# Shaping a nanobody against a barstar-domain protein

The target is a barstar (barnase inhibitor) domain-containing protein from a Bacteroidales bacterium, and the binder is a 121-residue nanobody. Every structure and change in binding described here is calculated, not measured.

Target sequence: MIFEIRREILGCELQNYDKRKTRFVFIGPDLTDKHSLLKIISDELGFPDYFGFNWDALDECLRDLHWLTENYVVFVINEKNRILSKEPIGQKNVFFSCLNDASDFWDNINDALESRALLSDLVFDVYYVED

Starting design: QVQLQESGGGLVQPGGSLRLSCAASGRLSSRYTMSWFRQAPGKEREFVATALLEFDYQFYADSVQGRFTVSRDNAKNTVYLQMNSLKPEDTAVYYCAITLMDNRGRYTYYWGQGTQVTVSS

Predicted starting complex, target first:
Amino acid sequence: MIFEIRREILGCELQNYDKRKTRFVFIGPDLTDKHSLLKIISDELGFPDYFGFNWDALDECLRDLHWLTENYVVFVINEKNRILSKEPIGQKNVFFSCLNDASDFWDNINDALESRALLSDLVFDVYYVED
Amino acid sequence: QVQLQESGGGLVQPGGSLRLSCAASGRLSSRYTMSWFRQAPGKEREFVATALLEFDYQFYADSVQGRFTVSRDNAKNTVYLQMNSLKPEDTAVYYCAITLMDNRGRYTYYWGQGTQVTVSS
Repeated sequence: MIFEIRREILGCELQNYDKRKTRFVFIGPDLTDKHSLLKIISDELGFPDYFGFNWDALDECLRDLHWLTENYVVFVINEKNRILSKEPIGQKNVFFSCLNDASDFWDNINDALESRALLSDLVFDVYYVED
Repeated sequence: QVQLQESGGGLVQPGGSLRLSCAASGRLSSRYTMSWFRQAPGKEREFVATALLEFDYQFYADSVQGRFTVSRDNAKNTVYLQMNSLKPEDTAVYYCAITLMDNRGRYTYYWGQGTQVTVSS
């Protein structure tokens, strides 16, 4: 699910997660270029060796996540307007589309099933931290 | 029922340092944050810094990034603000704030009375 939240409130929300079952990915304005951003995400989420360090590869991996044992993936986006500052202006919008699309995918993964079992219980939450 | 006591403000020359502290007492939930805000004369109160509980992550306002460091002592329910390389623009009343989340997920803010920081040559 997608959330917008103030910096002074965020800590209360994050304390609701079981840290043993959750992967947290903190993205801030220190991540100025595409490769560094994708490297951090790949490392934190344990992406496969075939990860191609591009937006299509990110989209694919974020919709997969089958290698994770955790139930929760939580992105915290600090200062969203200032990340990827060394990249062309449109690149951060592509990144946010990847995150928003992944959250939507996981929120709806079980909706289309006449299922005896869930396809997944993974939760993909994104917190955009506002001023 | 939460009480905040701020200390460490004062007069300092440009380039100097101060350390603010804020001790919280009273009934605290397991889900709270402690933050620093400031208000200069004739301006709105602005966020300065916070440290996330149980995470090695801190948020800073752009104007203080790299100069201020926020930290906490959970055993004493105390948050600190180390202010280095102080500028006249840092002159303000500094407020400690606690944000609590109740059982219904509602947020309550508690404010200290503030401590004056004056940076002047």

Numbering runs sequentially along each chain and follows no antibody scheme. The nanobody sits against the target's helical stretch from Arg7 to Asn16. CDR1 and CDR3 line this stretch, while CDR2 extends onto the strand residues Phe24, Phe26, Asn78 and Val129. Framework residues meet the target's Arg7, Glu8 and Arg82.

Each trial alters the template, meaning the best design so far, and is compared with it.

## The helix and neighboring strands

Trial 1. The binder's Thr99 hydrogen-bonds to the backbone of target Glu8 and rests against Ile9. What does T99A do?

Result: Predicted binding is weaker. Alanine only grazes the helix, and the binder's Thr33 and Tyr109 also lose their bonds to Glu8. The hydroxyl probably anchors a small polar network.

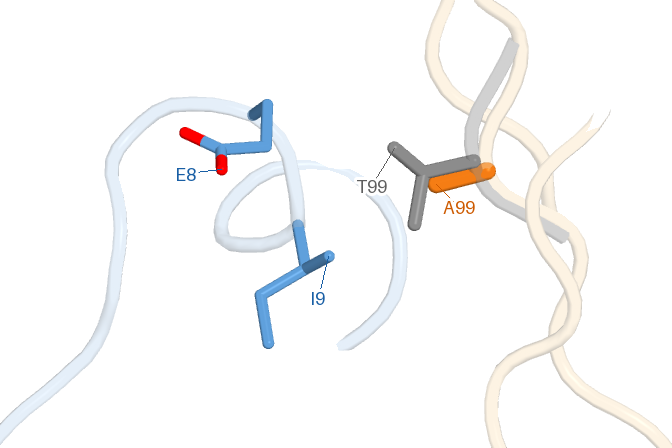
T99A beside target Glu8 and Ile9, with the old side chain gray, the new one orange and target residues blue. Each close-up shows one of several predicted models, with close polar atoms joined by dashes; the description keeps to bonds found in a majority of the models.

Trial 2. The binder's Phe59 covers target Arg7, Leu10, Asn78 and Val129. How does F59G fare?

Result: It scores below the template. Glycine keeps just a faint contact with Arg7, suggesting that this patch needs some side chain over it.

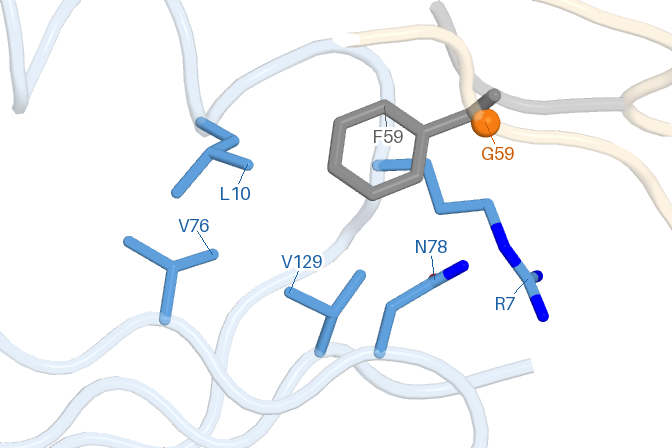
F59G with target Arg7, Leu10, Asn78 and Val129.

Trial 3. The binder's Ser30 brushes target Gln15, and its Tyr57 lies against Phe26. What follows from S30Y/Y57R?

Result: Computed binding goes down sharply, and no reliable pose emerges. Placing a charge beside Phe26 may be costly, but the two substitutions cannot be separated.

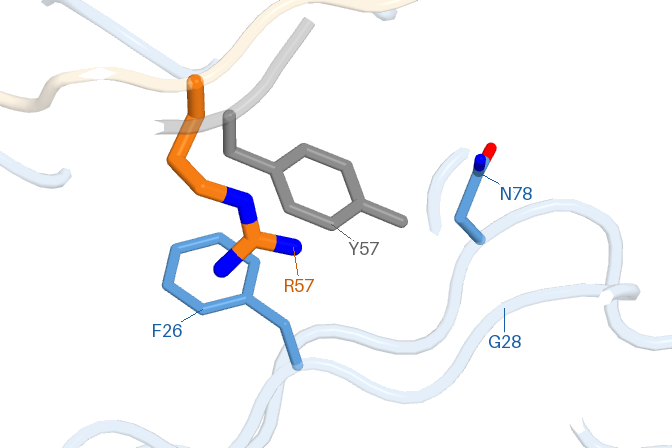
Y57R, overlaid on the template's pose, near target Phe26, Gly28 and Asn78.

Trial 4. The binder's Phe55 nestles among target Leu14, Phe24 and Phe26, while Phe59 spans Arg7, Leu10, Asn78 and Val129. How does F55Y/F59V compare?

Result: The prediction is about level, and the template stays. Tyr55 keeps the ring contacts, adds Lys19 and bonds to the Leu14 backbone, while Val59 retains only Arg7. A gain may be offsetting a loss.

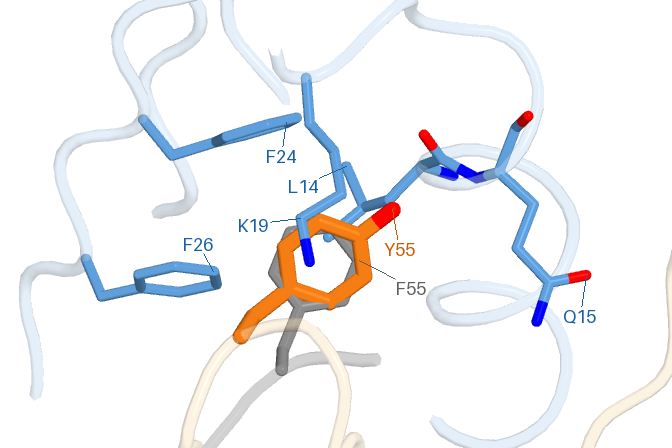
F55Y among target Leu14, Lys19, Phe24 and Phe26.

Trial 5. The binder's Arg31 touches and hydrogen-bonds to target Asn16. What is the effect of R31P?

Result: Predicted binding is stronger, and Pro31 enters the template. Proline trades Asn16 for contact with Cys12 and Gln15. Its compact ring probably fits the helix surface and may stiffen CDR1.

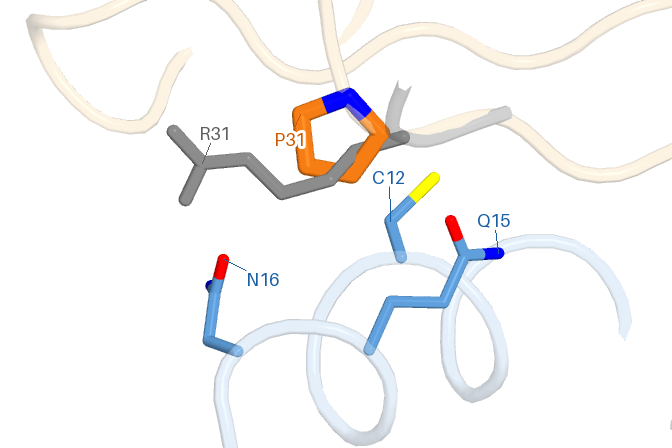
R31P with target Cys12, Gln15 and Asn16.

Trial 6. In this template, the binder's Tyr57 contacts target Phe26 and bonds to Asn78, and its Tyr109 bonds to Arg6 and Glu8. What happens with Y57H/Y109F?

Result: The pair comes out behind in the prediction. The new rings still touch Phe26 and Glu8, respectively, but the tyrosines' hydrogen bonds vanish. That likely explains the decline, though each substitution's share is unknown.

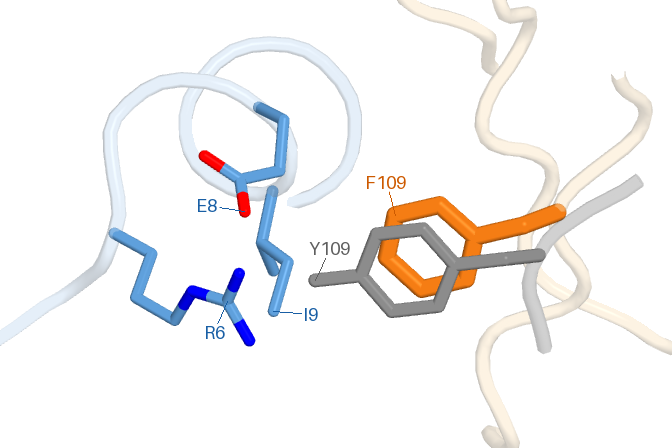
Y109F near target Arg6, Glu8 and Ile9.

## CDR1 against the helix

Trial 7. The binder's Thr33 bonds to the backbone of target Glu8 and touches Gly11. How does T33N perform?

Result: Computed binding goes up, so Asn33 is carried forward. It keeps both interactions and also presses against Glu8. A slightly longer polar side chain seems to suit the space beside Gly11, where the helix backbone is exposed.

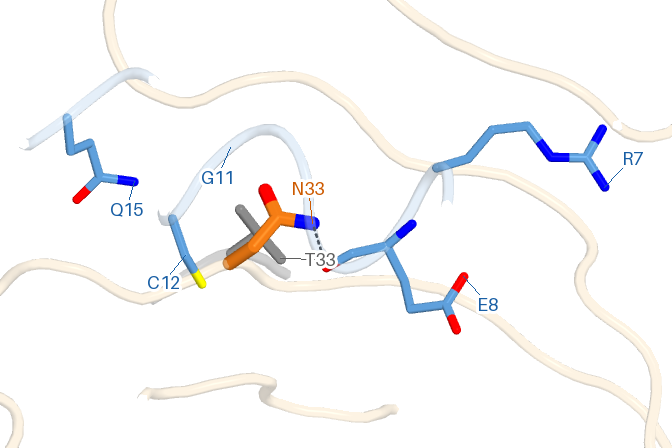
T33N with target Glu8, Gly11 and Cys12.

Trial 8. The binder's Asn33 now contacts target Glu8 and Gly11 and bonds to the Glu8 backbone. What does N33L change?

Result: The variant is far inferior by the score. Leucine touches the same residues but cannot form the hydrogen bond, and the binder's Tyr109 loses its bond to Glu8 too. Since leucine and asparagine are similar in size, polarity probably matters here.

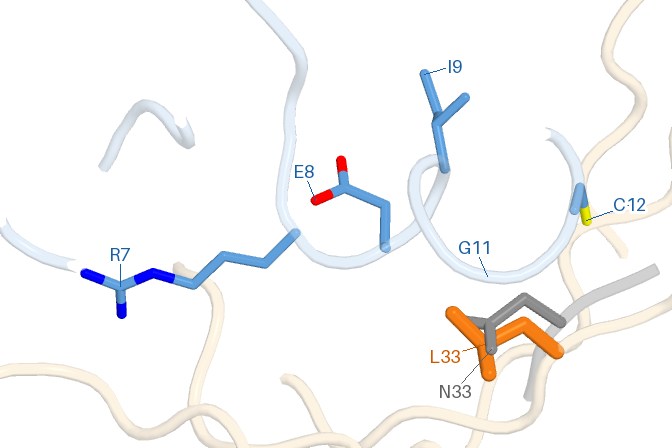
N33L with target Glu8, Ile9 and Gly11.

## CDR2 and its surroundings

Trial 9. The binder's Thr50 only skims target Arg7. Where does T50V land?

Result: It scores below the template. Valine makes the same faint contact, so direct interactions do not explain the drop. The binder's Asn33, Leu52 and Tyr57 each lose a contact, hinting that threonine supports its neighbors.

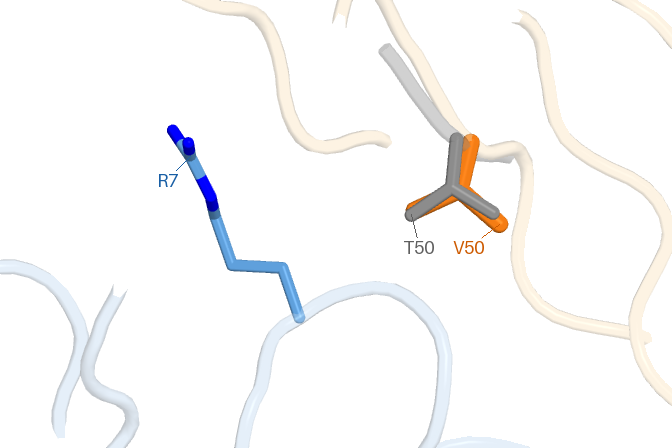
T50V near target Arg7.

Trial 10. The binder's Glu54 forms a salt bridge with target Lys19. What comes of E54D?

Result: Computed binding is essentially unchanged, and Glu54 stays. Aspartate preserves the bridge, presumably because the flexible lysine can reach either acid.

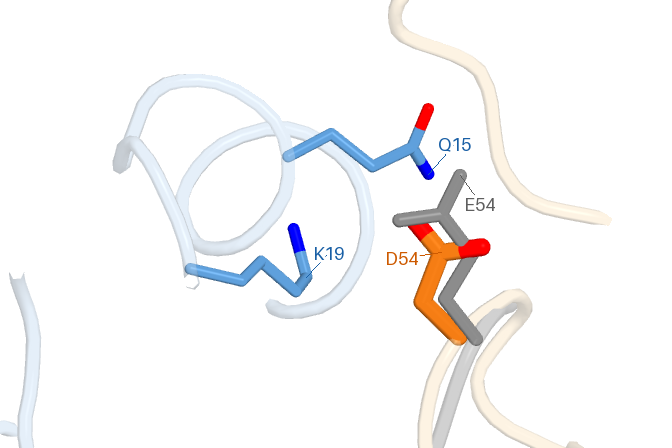
E54D with target Gln15 and Lys19.

Trial 11. The binder's Phe55 sits against target Leu14, Lys19, Phe24 and Phe26. How does F55S fare?

Result: Predicted binding is much weaker, with no trustworthy pose. Small, polar serine probably cannot cover the hydrophobic surface that phenylalanine and tyrosine both occupy.

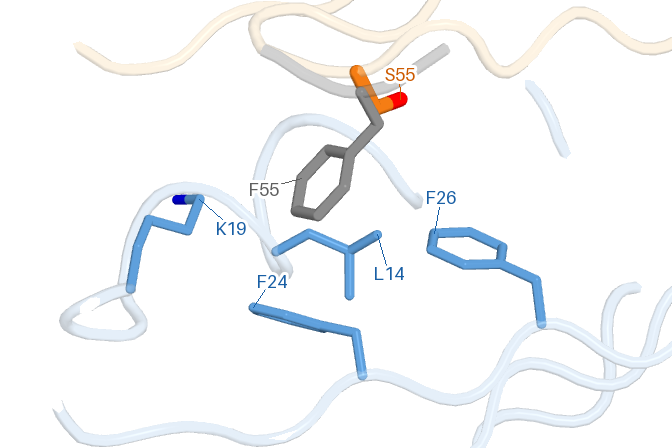
F55S, overlaid on the template's pose, with target Leu14, Lys19, Phe24 and Phe26.

Trial 12. The binder's Leu52 contacts target Leu10 and Phe26. What does L52V do?

Result: It comes out far behind in the prediction. Valine misses Phe26 and only brushes the helix, while the binder's Tyr57 loses hold of Asn78. Both side chains are hydrophobic, so reach and shape are the likely difference.

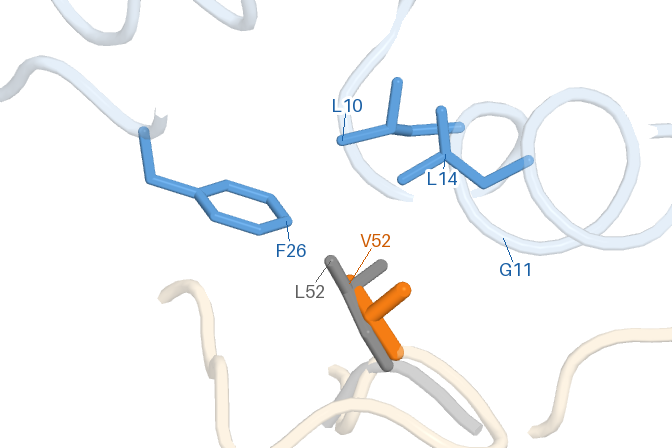
L52V with target Leu10, Gly11, Leu14 and Phe26.

## Across the three loops

Trial 13. The binder's Phe59 covers target Arg7, Leu10, Asn78 and Val129, and its Met101 now just grazes Glu13. How does F59L/M101Q compare?

Result: The pair is superior by the score, and both substitutions join the template. Leu59 keeps Arg7 and Asn78, while Gln101 touches Cys12 and hydrogen-bonds to Glu13 and Asn16. The binder's Asn33 stays on Gly11 but lets go of Glu8. The new bonds are a plausible source of the gain, although neither substitution is tested alone.

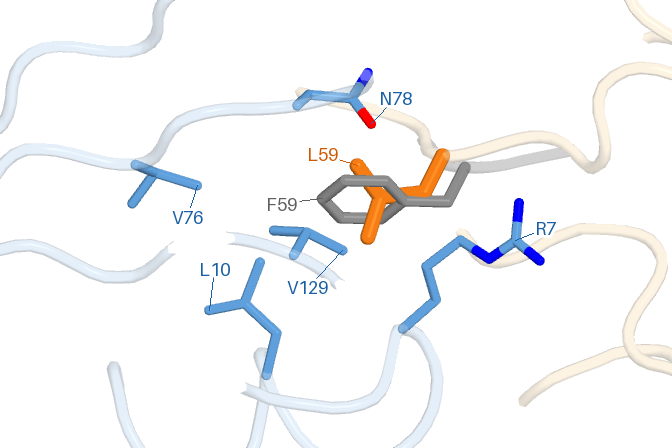
F59L with target Arg7, Leu10, Asn78 and Val129.

Trial 14. The binder's Phe55 contacts target Leu14, Lys19, Phe24 and Phe26. Its Thr99 bonds to the Glu8 backbone and touches Ile9 and Cys12. What follows from F55G/T99V?

Result: Computed binding goes down steeply. Gly55 makes no lasting contact, although the binder's Leu53 picks up Leu14 and Lys19. Val99 touches Glu8 and Cys12 without a hydrogen bond. Both losses could contribute.

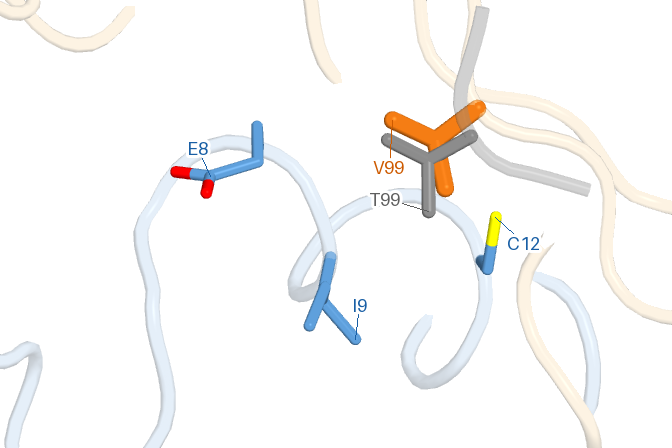
T99V with target Glu8, Ile9 and Cys12.

Trial 15. The binder's Ser30 lightly touches target Gln15. What is the effect of S30G?

Result: The score is about the same, and Ser30 remains. Glycine has no persistent target contact, so serine's faint one apparently adds little.

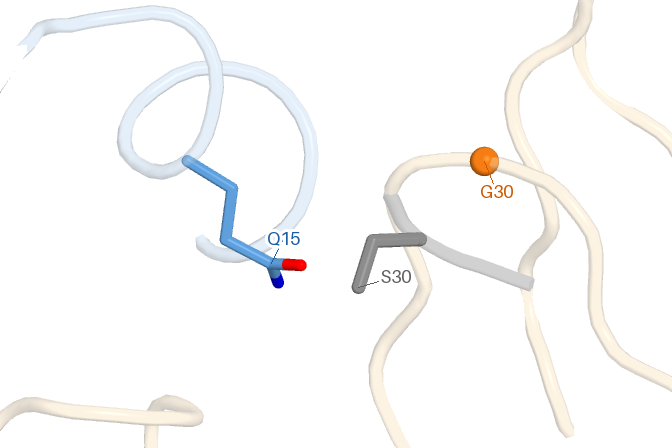
S30G near target Gln15.

Trial 16. The binder's Phe55 still rests on target Leu14, Lys19, Phe24 and Phe26. What does F55G do alone?

Result: It scores far below the template and yields no dependable pose. Removing the ring, which presumably anchors CDR2, is thus enough for a loss like that in trial 14.

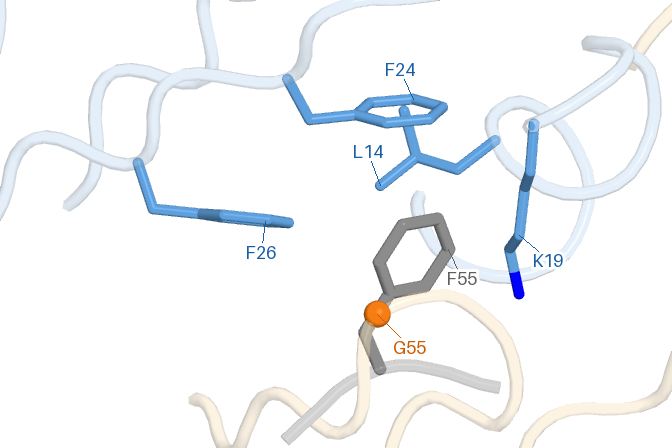
F55G, overlaid on the template's pose, with target Leu14, Lys19, Phe24 and Phe26.

Trial 17. The binder's Gln58 skims target Asn78, and its Thr99 bonds to the Glu8 backbone beside Ile9 and Cys12. How does Q58T/T99V perform?

Result: Predicted binding is weaker. Thr58 makes no stable contact, Val99 lacks the hydrogen bond, and the binder's Tyr32 and Leu53 release Gln15. Together with T99A, this points toward the missing hydroxyl, though Q58T may contribute.

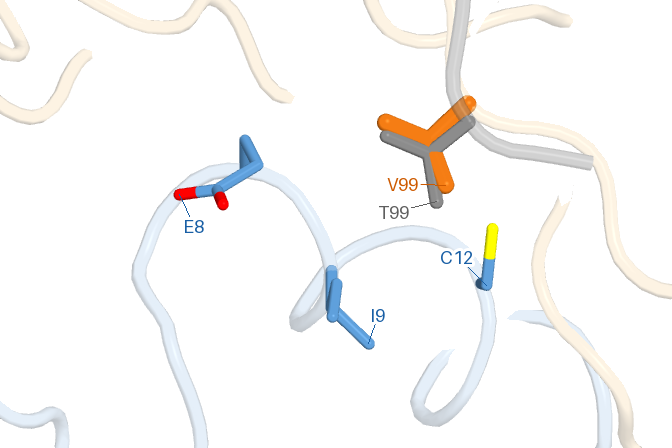
T99V beside target Glu8, Ile9 and Cys12.

## What this target wants

The best design is the one from trial 13, carrying R31P/T33N/F59L/M101Q. It comes out far ahead of the start in the prediction, with a confidently modelled interface.

Final design: QVQLQESGGGLVQPGGSLRLSCAASGRLSSPYNMSWFRQAPGKEREFVATALLEFDYQLYADSVQGRFTVSRDNAKNTVYLQMNSLKPEDTAVYYCAITLQDNRGRYTYYWGQGTQVTVSS

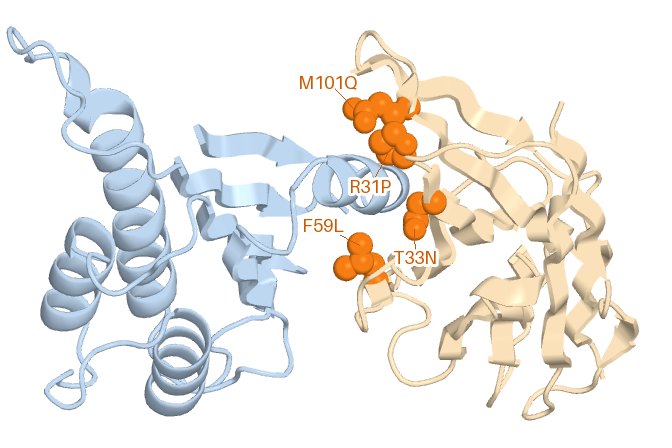
The whole final complex, with the target pale blue, the binder pale orange and side chains that differ from the start as orange spheres.

On the target's hydrophobic patch of Leu10, Leu14, Phe24 and Phe26, the predictions favor leucine at binder position 52 and an aromatic ring at 55. At its edges, they support an acid at 54 facing Lys19, tyrosine at 57 reaching Asn78, and a hydrophobic side chain such as leucine at 59 over Arg7.

Along the helix, they favor proline at binder position 31, polar asparagine at 33 and threonine at 99. Gln101 and Tyr109, each varied only in a pair, supply hydrogen bonds to the target's Glu13, Asn16 and Glu8.

The predictions argue against shrinking binder residues 52 or 55, stripping 59 to glycine, or putting nonpolar side chains at 33, 50 or 99, even ones of nearly the same shape.